# Tuning a minibinder against an Actinomycetota glycolipid-binding protein

The target, a glycolipid-binding protein from Actinomycetota or one domain of it: MSTFVDPPRQLAWRHQGLREGFEVVFTEPRWTIEGATTAVEERAAFAVQYAIDLTPDWVTRGARVASFGREVHLLADGDGHWHVDGVPDPALDGVFDVDLESSAFTNAFPVHRLALAVGESADAPAAWVRRDTLAVQRLEQRYTRLPDDPQGRSRFDYWSPDLACELVYDEFGLVLDYPGIAVRAPV

The starting binder, 64 residues long: VERFERRLERVLRRARRRGRDPARAERHQRAILRRLERLGPGADEEEEEALRSLDRLEEAFERQ

Predicted starting complex, target first:
Amino acid sequence: MSTFVDPPRQLAWRHQGLREGFEVVFTEPRWTIEGATTAVEERAAFAVQYAIDLTPDWVTRGARVASFGREVHLLADGDGHWHVDGVPDPALDGVFDVDLESSAFTNAFPVHRLALAVGESADAPAAWVRRDTLAVQRLEQRYTRLPDDPQGRSRFDYWSPDLACELVYDEFGLVLDYPGIAVRAPV
Amino acid sequence: VERFERRLERVLRRARRRGRDPARAERHQRAILRRLERLGPGADEEEEEALRSLDRLEEAFERQ
């Protein structure tokens, strides 16, 4: 069980480093998350809008992700089985989180769901939605909870095949600092 | 900052010699390098965090 405080109703991130852009997120109603990111990465622009349905335990039940005339619809039963645009996708078997390449918000999902103690590690494979094509694929990920910083903020080592860094989270279990990717912005 | 950059170049060379394509990892780590350069002198803690993350990345390359 997570001990994080309930998140604010409006959130923002500045995407800076690998990309330049801005993300806004609305958490009302609480378990239906709506957000949008616009950014430029590698001299190409993207604009993504999303809606994500979560259980109170931060398990993904669905996501609708759109970019202008493209859209993808993910459904999950909460027990590791997924449909992508109505088609079963067994490559996603055993996955409990969506991860949007376009979002810093979705990195909160494994942290809340897994409730790791300091020193614990767990694999957290994701249903990964690409920022431009909206293609969906399995992303292997691992989180290791590190000791809190002097200000009491949670820290995690994050691993994926092409990206490793130390993530810093606030009291809401939301990313404050994703080095080279995004920083929390005031609302 | 020069320490992070030297270490990064070594990690990337090793990954390439092992037949890996580290292009996305390189772009991400160079974004971190630019952040360290903007922070300037006195960002020792940030540089040490970045160096630890490079160790994790090197381990990831070795497992694939």

The site consists of strands and loops. Its acidic residues include target E42, E101, D157, D162, E166 and D177, while target W159, L163, A164, C165, P179 and I181 offer nonpolar surface. The binder meets it mainly with helices 2 and 3.

All structures and effects on binding here are computed, not measured, and reflect how a predictive model judges the interface. Each variant is made from the best design so far, the incumbent, and compared with it. Substitutions are always in the binder, and target residues are marked as such.

## 1. R56M

What happens when methionine replaces this helix 3 arginine?

Result: The predicted effect is positive, and R56M enters the incumbent. R56 packs against target D157 and W159, forming a salt bridge with the former. M56 keeps the packing and adds target A164, while binder R52 takes over the bridge. A flexible, uncharged chain probably suits this partly nonpolar spot.

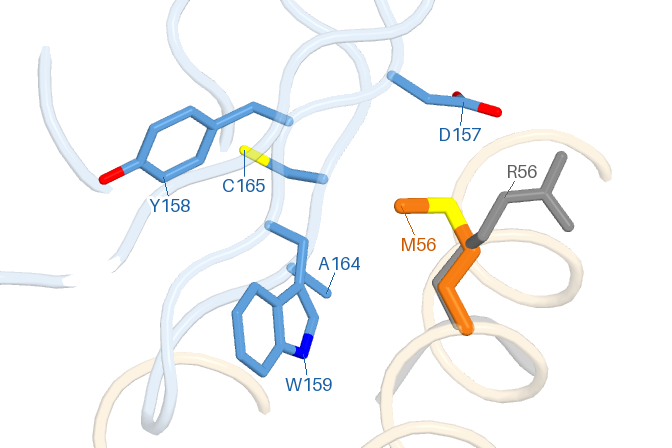
R56M near target D157, W159 and A164, with the old side chain gray, the new one orange and target residues blue. Only one of the repeated predictions is pictured each time, with dashes for its possible hydrogen bonds; a bond that most other predictions lack is treated as absent in the text.

## 2. R35Q

How does glutamine compare with arginine at this helix 2 position?

Result: The substitution is predicted to be neutral, so the incumbent stays. A salt bridge to target D177 gives way to a hydrogen bond with the backbone of target G180. One polar contact appears to compensate for the other.

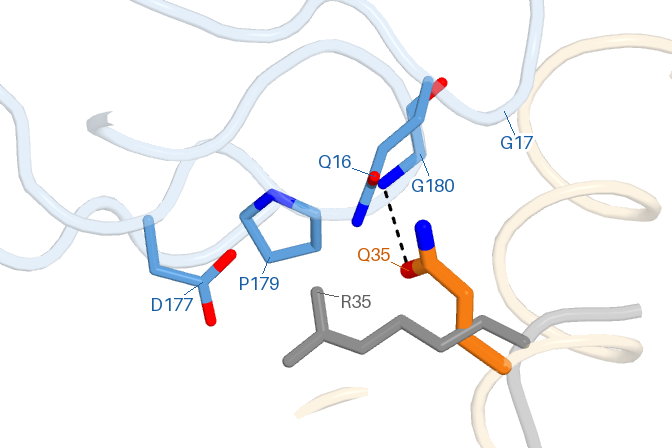
R35Q with target D177, P179 and G180.

## 3. R27E+Q29M

What follows from reversing a charge and replacing an amide on helix 2?

Result: This variant is expected to be a much weaker binder. In the incumbent, R27 pairs with target E42 and Q29 hydrogen-bonds to the backbone of target A164. The variant cannot be placed reliably, so its contacts are unknown. Glutamate may repel the target acid, and methionine's side chain cannot replace glutamine's hydrogen bond.

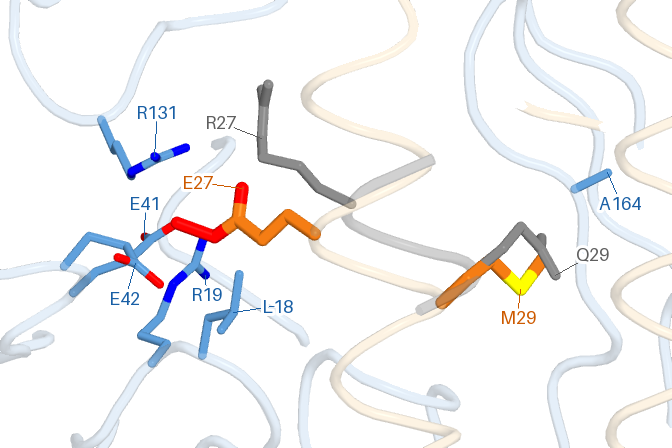
R27E+Q29M with target E41, E42 and A164.

## 4. H28L+R52N

How do leucine on helix 2 and asparagine on helix 3 fare together?

Result: The pair is predicted to be strongly deleterious, leaving no dependable binding geometry. H28 ordinarily nestles among target L163, C165, G180 and I181 and hydrogen-bonds to the backbone of target P179. R52 bridges target D157 and E166. Leucine lacks the polar ring and asparagine the charge, and either loss could be responsible.

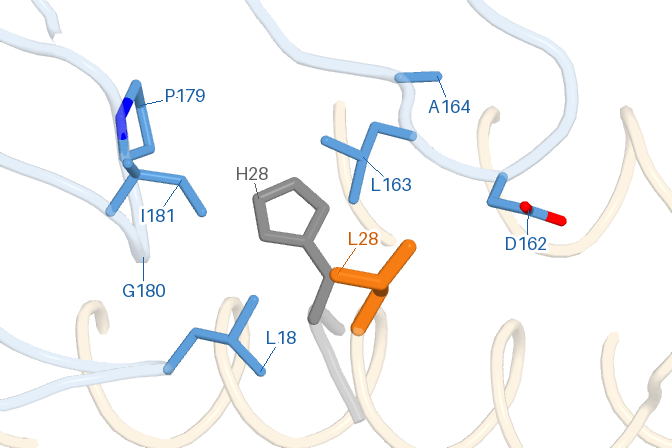
H28L overlaid on the earlier design's pose, with target L163, P179, G180 and I181.

## 5. M56F

What does an aromatic ring do at position 56?

Result: The predicted effect is negative, and methionine stays. M56 touches target D157, W159 and A164, whereas F56 keeps only the aspartate. The rigid ring probably follows this surface less well, so hydrophobicity alone seems insufficient.

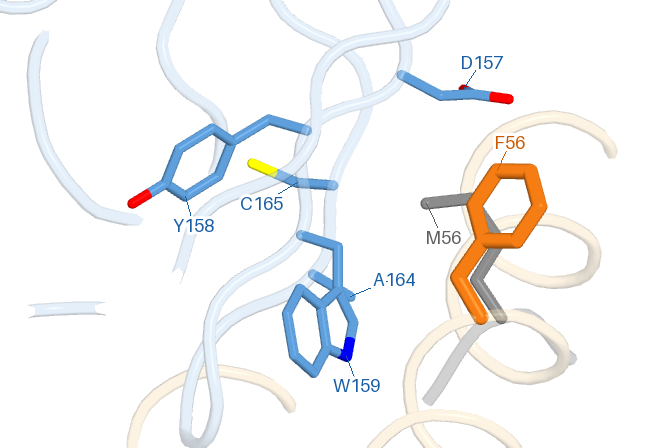
M56F with target D157, W159 and A164.

## 6. R24L+Q29M

What if two polar residues on helix 2 become nonpolar?

Result: Much weaker binding is expected, and the variant's placement is uncertain. The substitutions remove the groups that link R24 to target E101 and Q29 to the backbone of target A164. Q29M also appears in variant 3, which makes it a suspect, but neither variant isolates it.

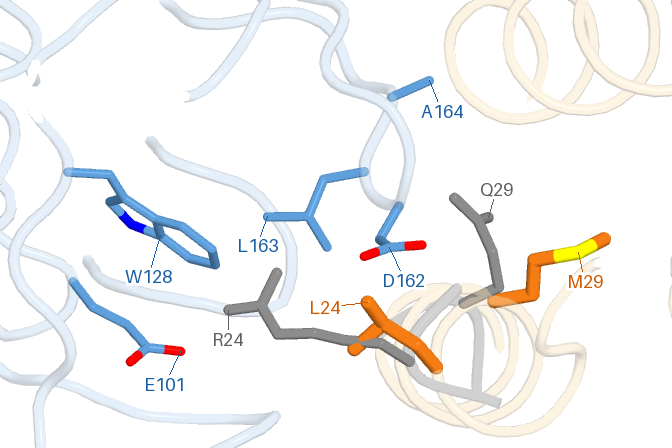
R24L+Q29M overlaid on the earlier design's pose, with target E101, D162 and A164.

## 7. R35M+L57A

What comes of methionine at 35 and a shorter side chain at 57?

Result: The predicted effect is strongly negative, with no trustworthy model of the complex. Beforehand, R35 pairs with target D177, and L57 on helix 3 only grazes target P161 and A164. Variant 2 tolerates losing that salt bridge, so the cause may be lost polarity at 35 or lost support from the leucine.

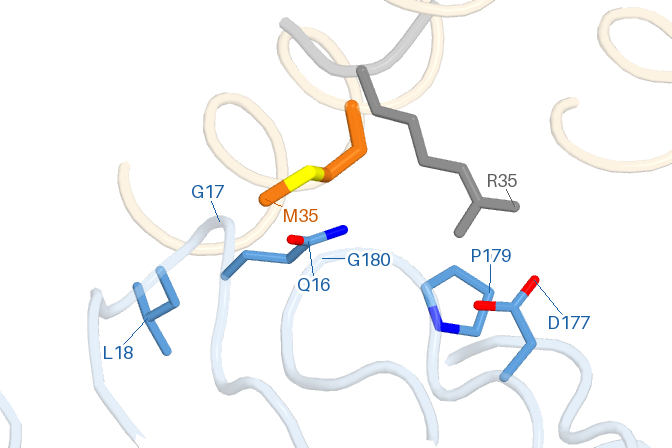
R35M overlaid on the earlier design's pose, with target D177, P179 and G180.

## 8. A31L

How does the interface respond to a larger residue midway along helix 2?

Result: This substitution is predicted to be strongly deleterious. A31 lies against target G17 and G180, while L31 contacts target G17 and L18. Binder H28 exchanges its contact with target I181 for target L18, and binder R24 loses its bridge to target E101. The added bulk seems to displace the helix from a close fit against the glycines.

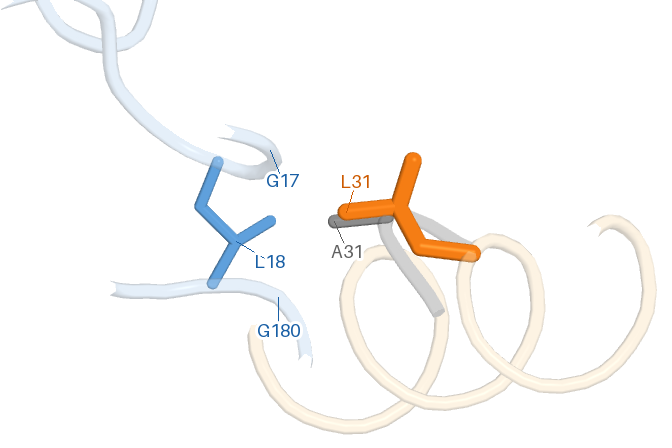
A31L with target G17, L18 and G180.

## 9. H28K+E49R

What is the effect of adding positive charge to both interface helices?

Result: The variant is expected to be a weaker binder. R49 turns a like-charge encounter with target E166 into a salt bridge. K28, however, lies against target L18, D162 and L163, giving up histidine's backbone hydrogen bond and its contacts with target C165, G180 and I181. That loss plausibly outweighs the gains, which also include a bridge from binder R24 to target D162.

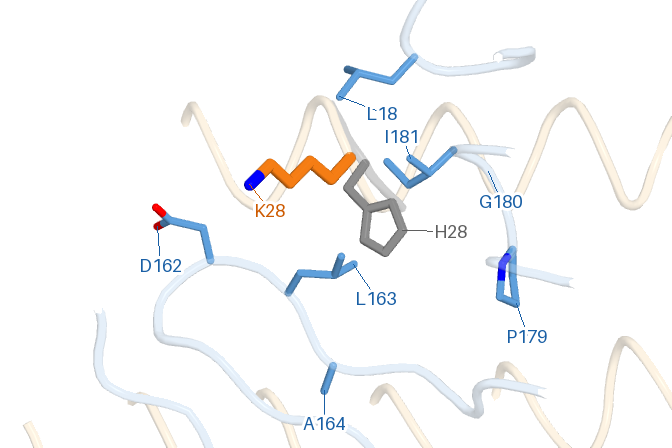
H28K with target L18, D162, L163 and P179.

## 10. R27A+A60G

What happens when a side chain on each interface helix is trimmed?

Result: The pair is predicted to be beneficial, and both substitutions are carried forward. A27 gives up the salt bridge to target E42, and G60 only brushes target W159, where alanine packs. Meanwhile, binder R52 gains packing with target D157 and binder S53 with target A164. Helix 3 may settle more closely, though neither substitution can be credited alone.

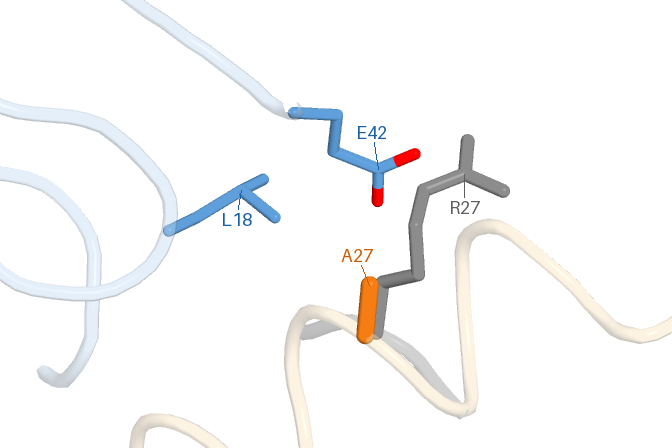
R27A with target L18 and E42.

## 11. A27Q+R63Y

How do glutamine at 27 and tyrosine near the end of helix 3 perform?

Result: A large negative effect is predicted, and no reliable arrangement emerges. In the incumbent, A27 makes only glancing contact with target L18 and E42, as does R63 with target W159. These light contacts do not explain the outcome.

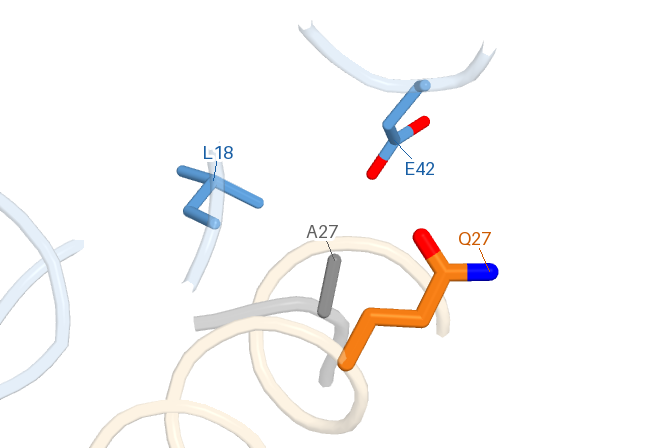
A27Q overlaid on the earlier design's pose, with target L18 and E42.

## 12. A23S+A25I

What if two alanines early in helix 2 become serine and isoleucine?

Result: This variant is expected to be a stronger binder and becomes the incumbent. Position 23 has no consistent target contact either way, and I25 rests on target D162 as alanine does. Binder L57 gains packing with target L163. Charge contacts shift in both directions: binder R24 loses its proximity to target R19 and a bridge to target E41, while binder R63 approaches target R142. Fuller packing around isoleucine is a plausible explanation, but serine may contribute.

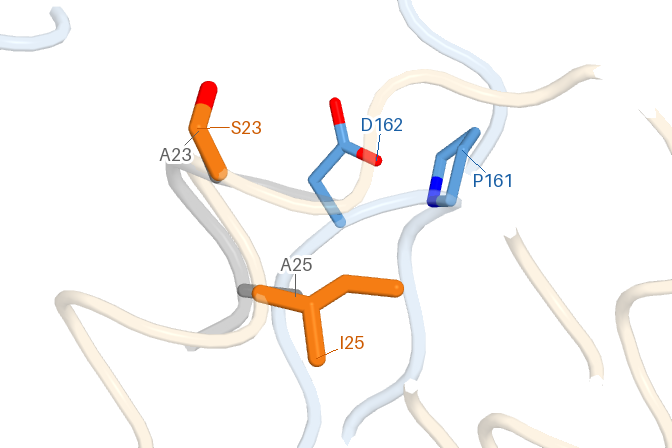
A23S+A25I with target P161 and D162.

## 13. R20E+G60S

What follows from a charge reversal in the loop before helix 2, together with serine at 60?

Result: The combination is predicted to be highly deleterious, and its docking is unresolved. R20 normally hydrogen-bonds to the backbone of target P161 and pairs with target D162, while G60 scarcely reaches target W159. Glutamate would forfeit both arginine interactions and face an acid, although a cost from serine cannot be excluded.

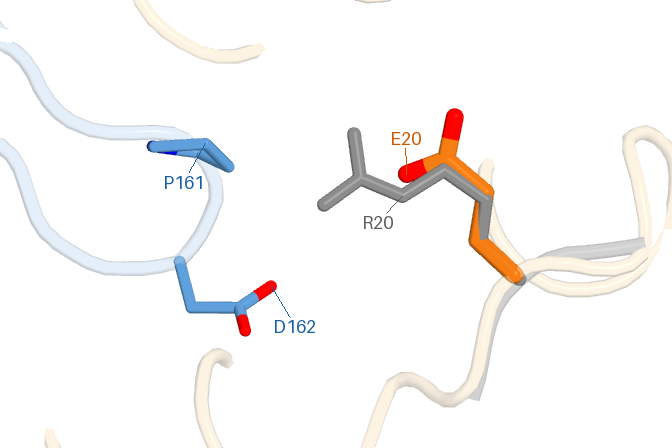
R20E overlaid on the earlier design's pose, with target P161 and D162.

## 14. L39K+F61L

What does replacing a hydrophobic residue on each of helices 2 and 3 do?

Result: The predicted effect is negligible, and the incumbent remains. Neither position steadily contacts the target before or after. Binder A31 gains contact with target G180, M56 loses target A164, and R63 leaves the like charge of target R142. These shifts may roughly cancel.

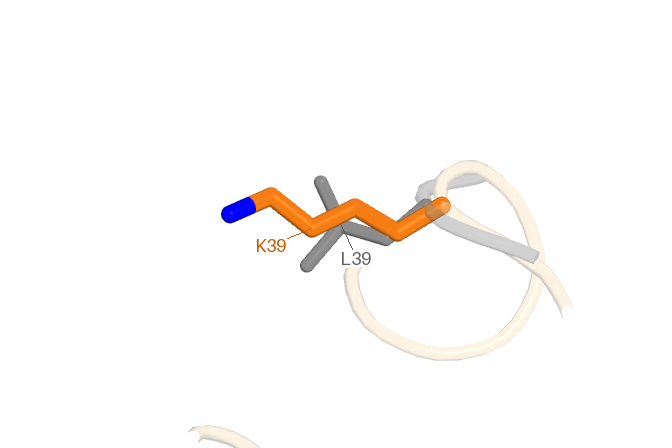
L39K, with no target residue near enough to be drawn.

## 15. R35Q

How does glutamine at 35 fare in the present incumbent?

Result: It is again predicted to be neutral and is not adopted. R35 now rests on target P179 as well as bridging target D177, yet glutamine's hydrogen bond to the backbone of target G180 still appears an adequate exchange.

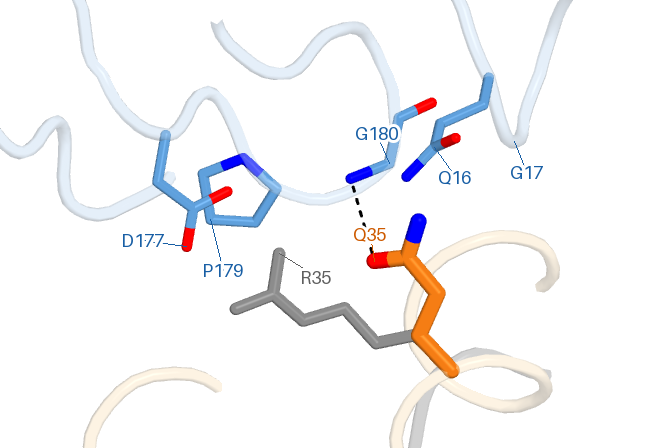
R35Q with target G17, D177, P179 and G180.

## 16. I32L+R35P

What happens with leucine and proline one turn apart on helix 2?

Result: The variant is expected to be a far weaker binder, with no credible placement. I32 and R35 both lie against target P179 in the incumbent, and R35 also pairs with target D177. Proline removes that charge and probably distorts the helix, while leucine's different branching may alter the fit.

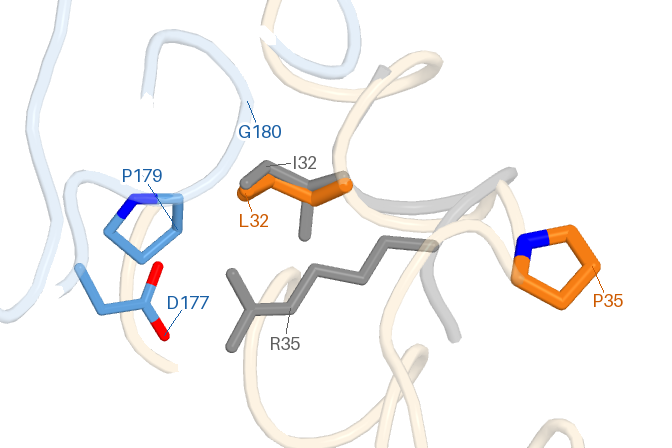
I32L+R35P with target D177, P179 and G180.

## 17. A27L+R35L

How do two new leucines on helix 2 compare with alanine and arginine?

Result: The predicted effect is strongly negative, and the bound geometry is uncertain. Position 27, previously just touching target L18 and E42, gains bulk. L35 can make neither arginine's bridge to target D177 nor glutamine's hydrogen bond. Together with variants 7 and 16, this suggests a polar preference at 35, though each carries a second substitution.

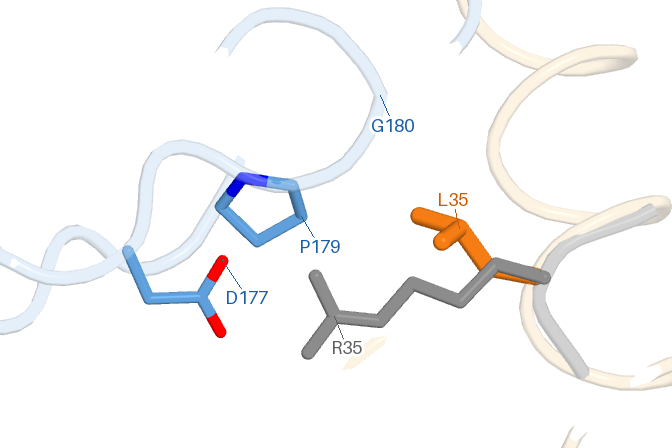
R35L overlaid on the earlier design's pose, with target D177, P179 and G180.

## The final design and what the target favors

The best design is variant 12, which carries A23S+A25I+R27A+R56M+A60G. Its interface is modelled with confidence, and it is expected to be a much stronger binder than the start.

Its sequence: VERFERRLERVLRRARRRGRDPSRIEAHQRAILRRLERLGPGADEEEEEALRSLDMLEEGFERQ

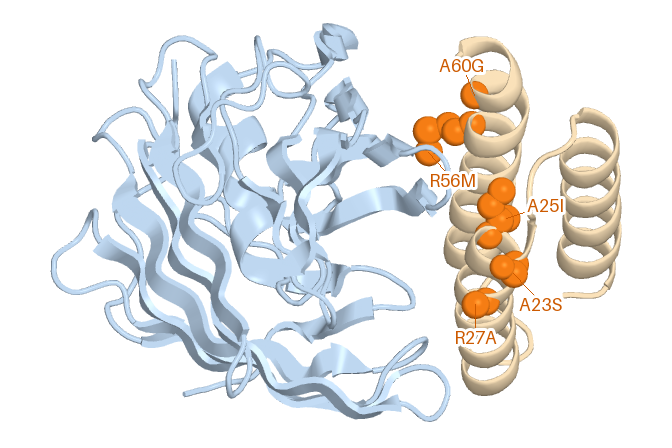
The whole final complex, with the target pale blue, the binder pale orange and side chains that differ from the start as orange spheres.

The predictions favor close packing on the target's nonpolar patch and the loops beside it. Single substitutions give the clearest guidance: flexible methionine is preferred to arginine or phenylalanine at binder position 56, alanine is far preferable to leucine at 31, and either arginine or glutamine serves at 35. Binder I25, I32 and L57 supply further aliphatic packing.

The favored design also keeps H28 and Q29 for hydrogen bonds to the target backbone, with R20 facing target D162, R24 facing target E101, and R52 facing target D157 and E166. Evidence for these residues comes from paired substitutions, so their individual importance is less certain. The same holds for the small residues at 27 and 60, although variant 10 indicates that the bridge to target E42 is dispensable.

The predictions argue against bulk at 31 and a rigid ring at 56. More tentatively, they disfavor acids at 20 or 27, nonpolar residues or proline at 35, and giving up the hydrogen bonds at 28 and 29 for hydrophobic side chains.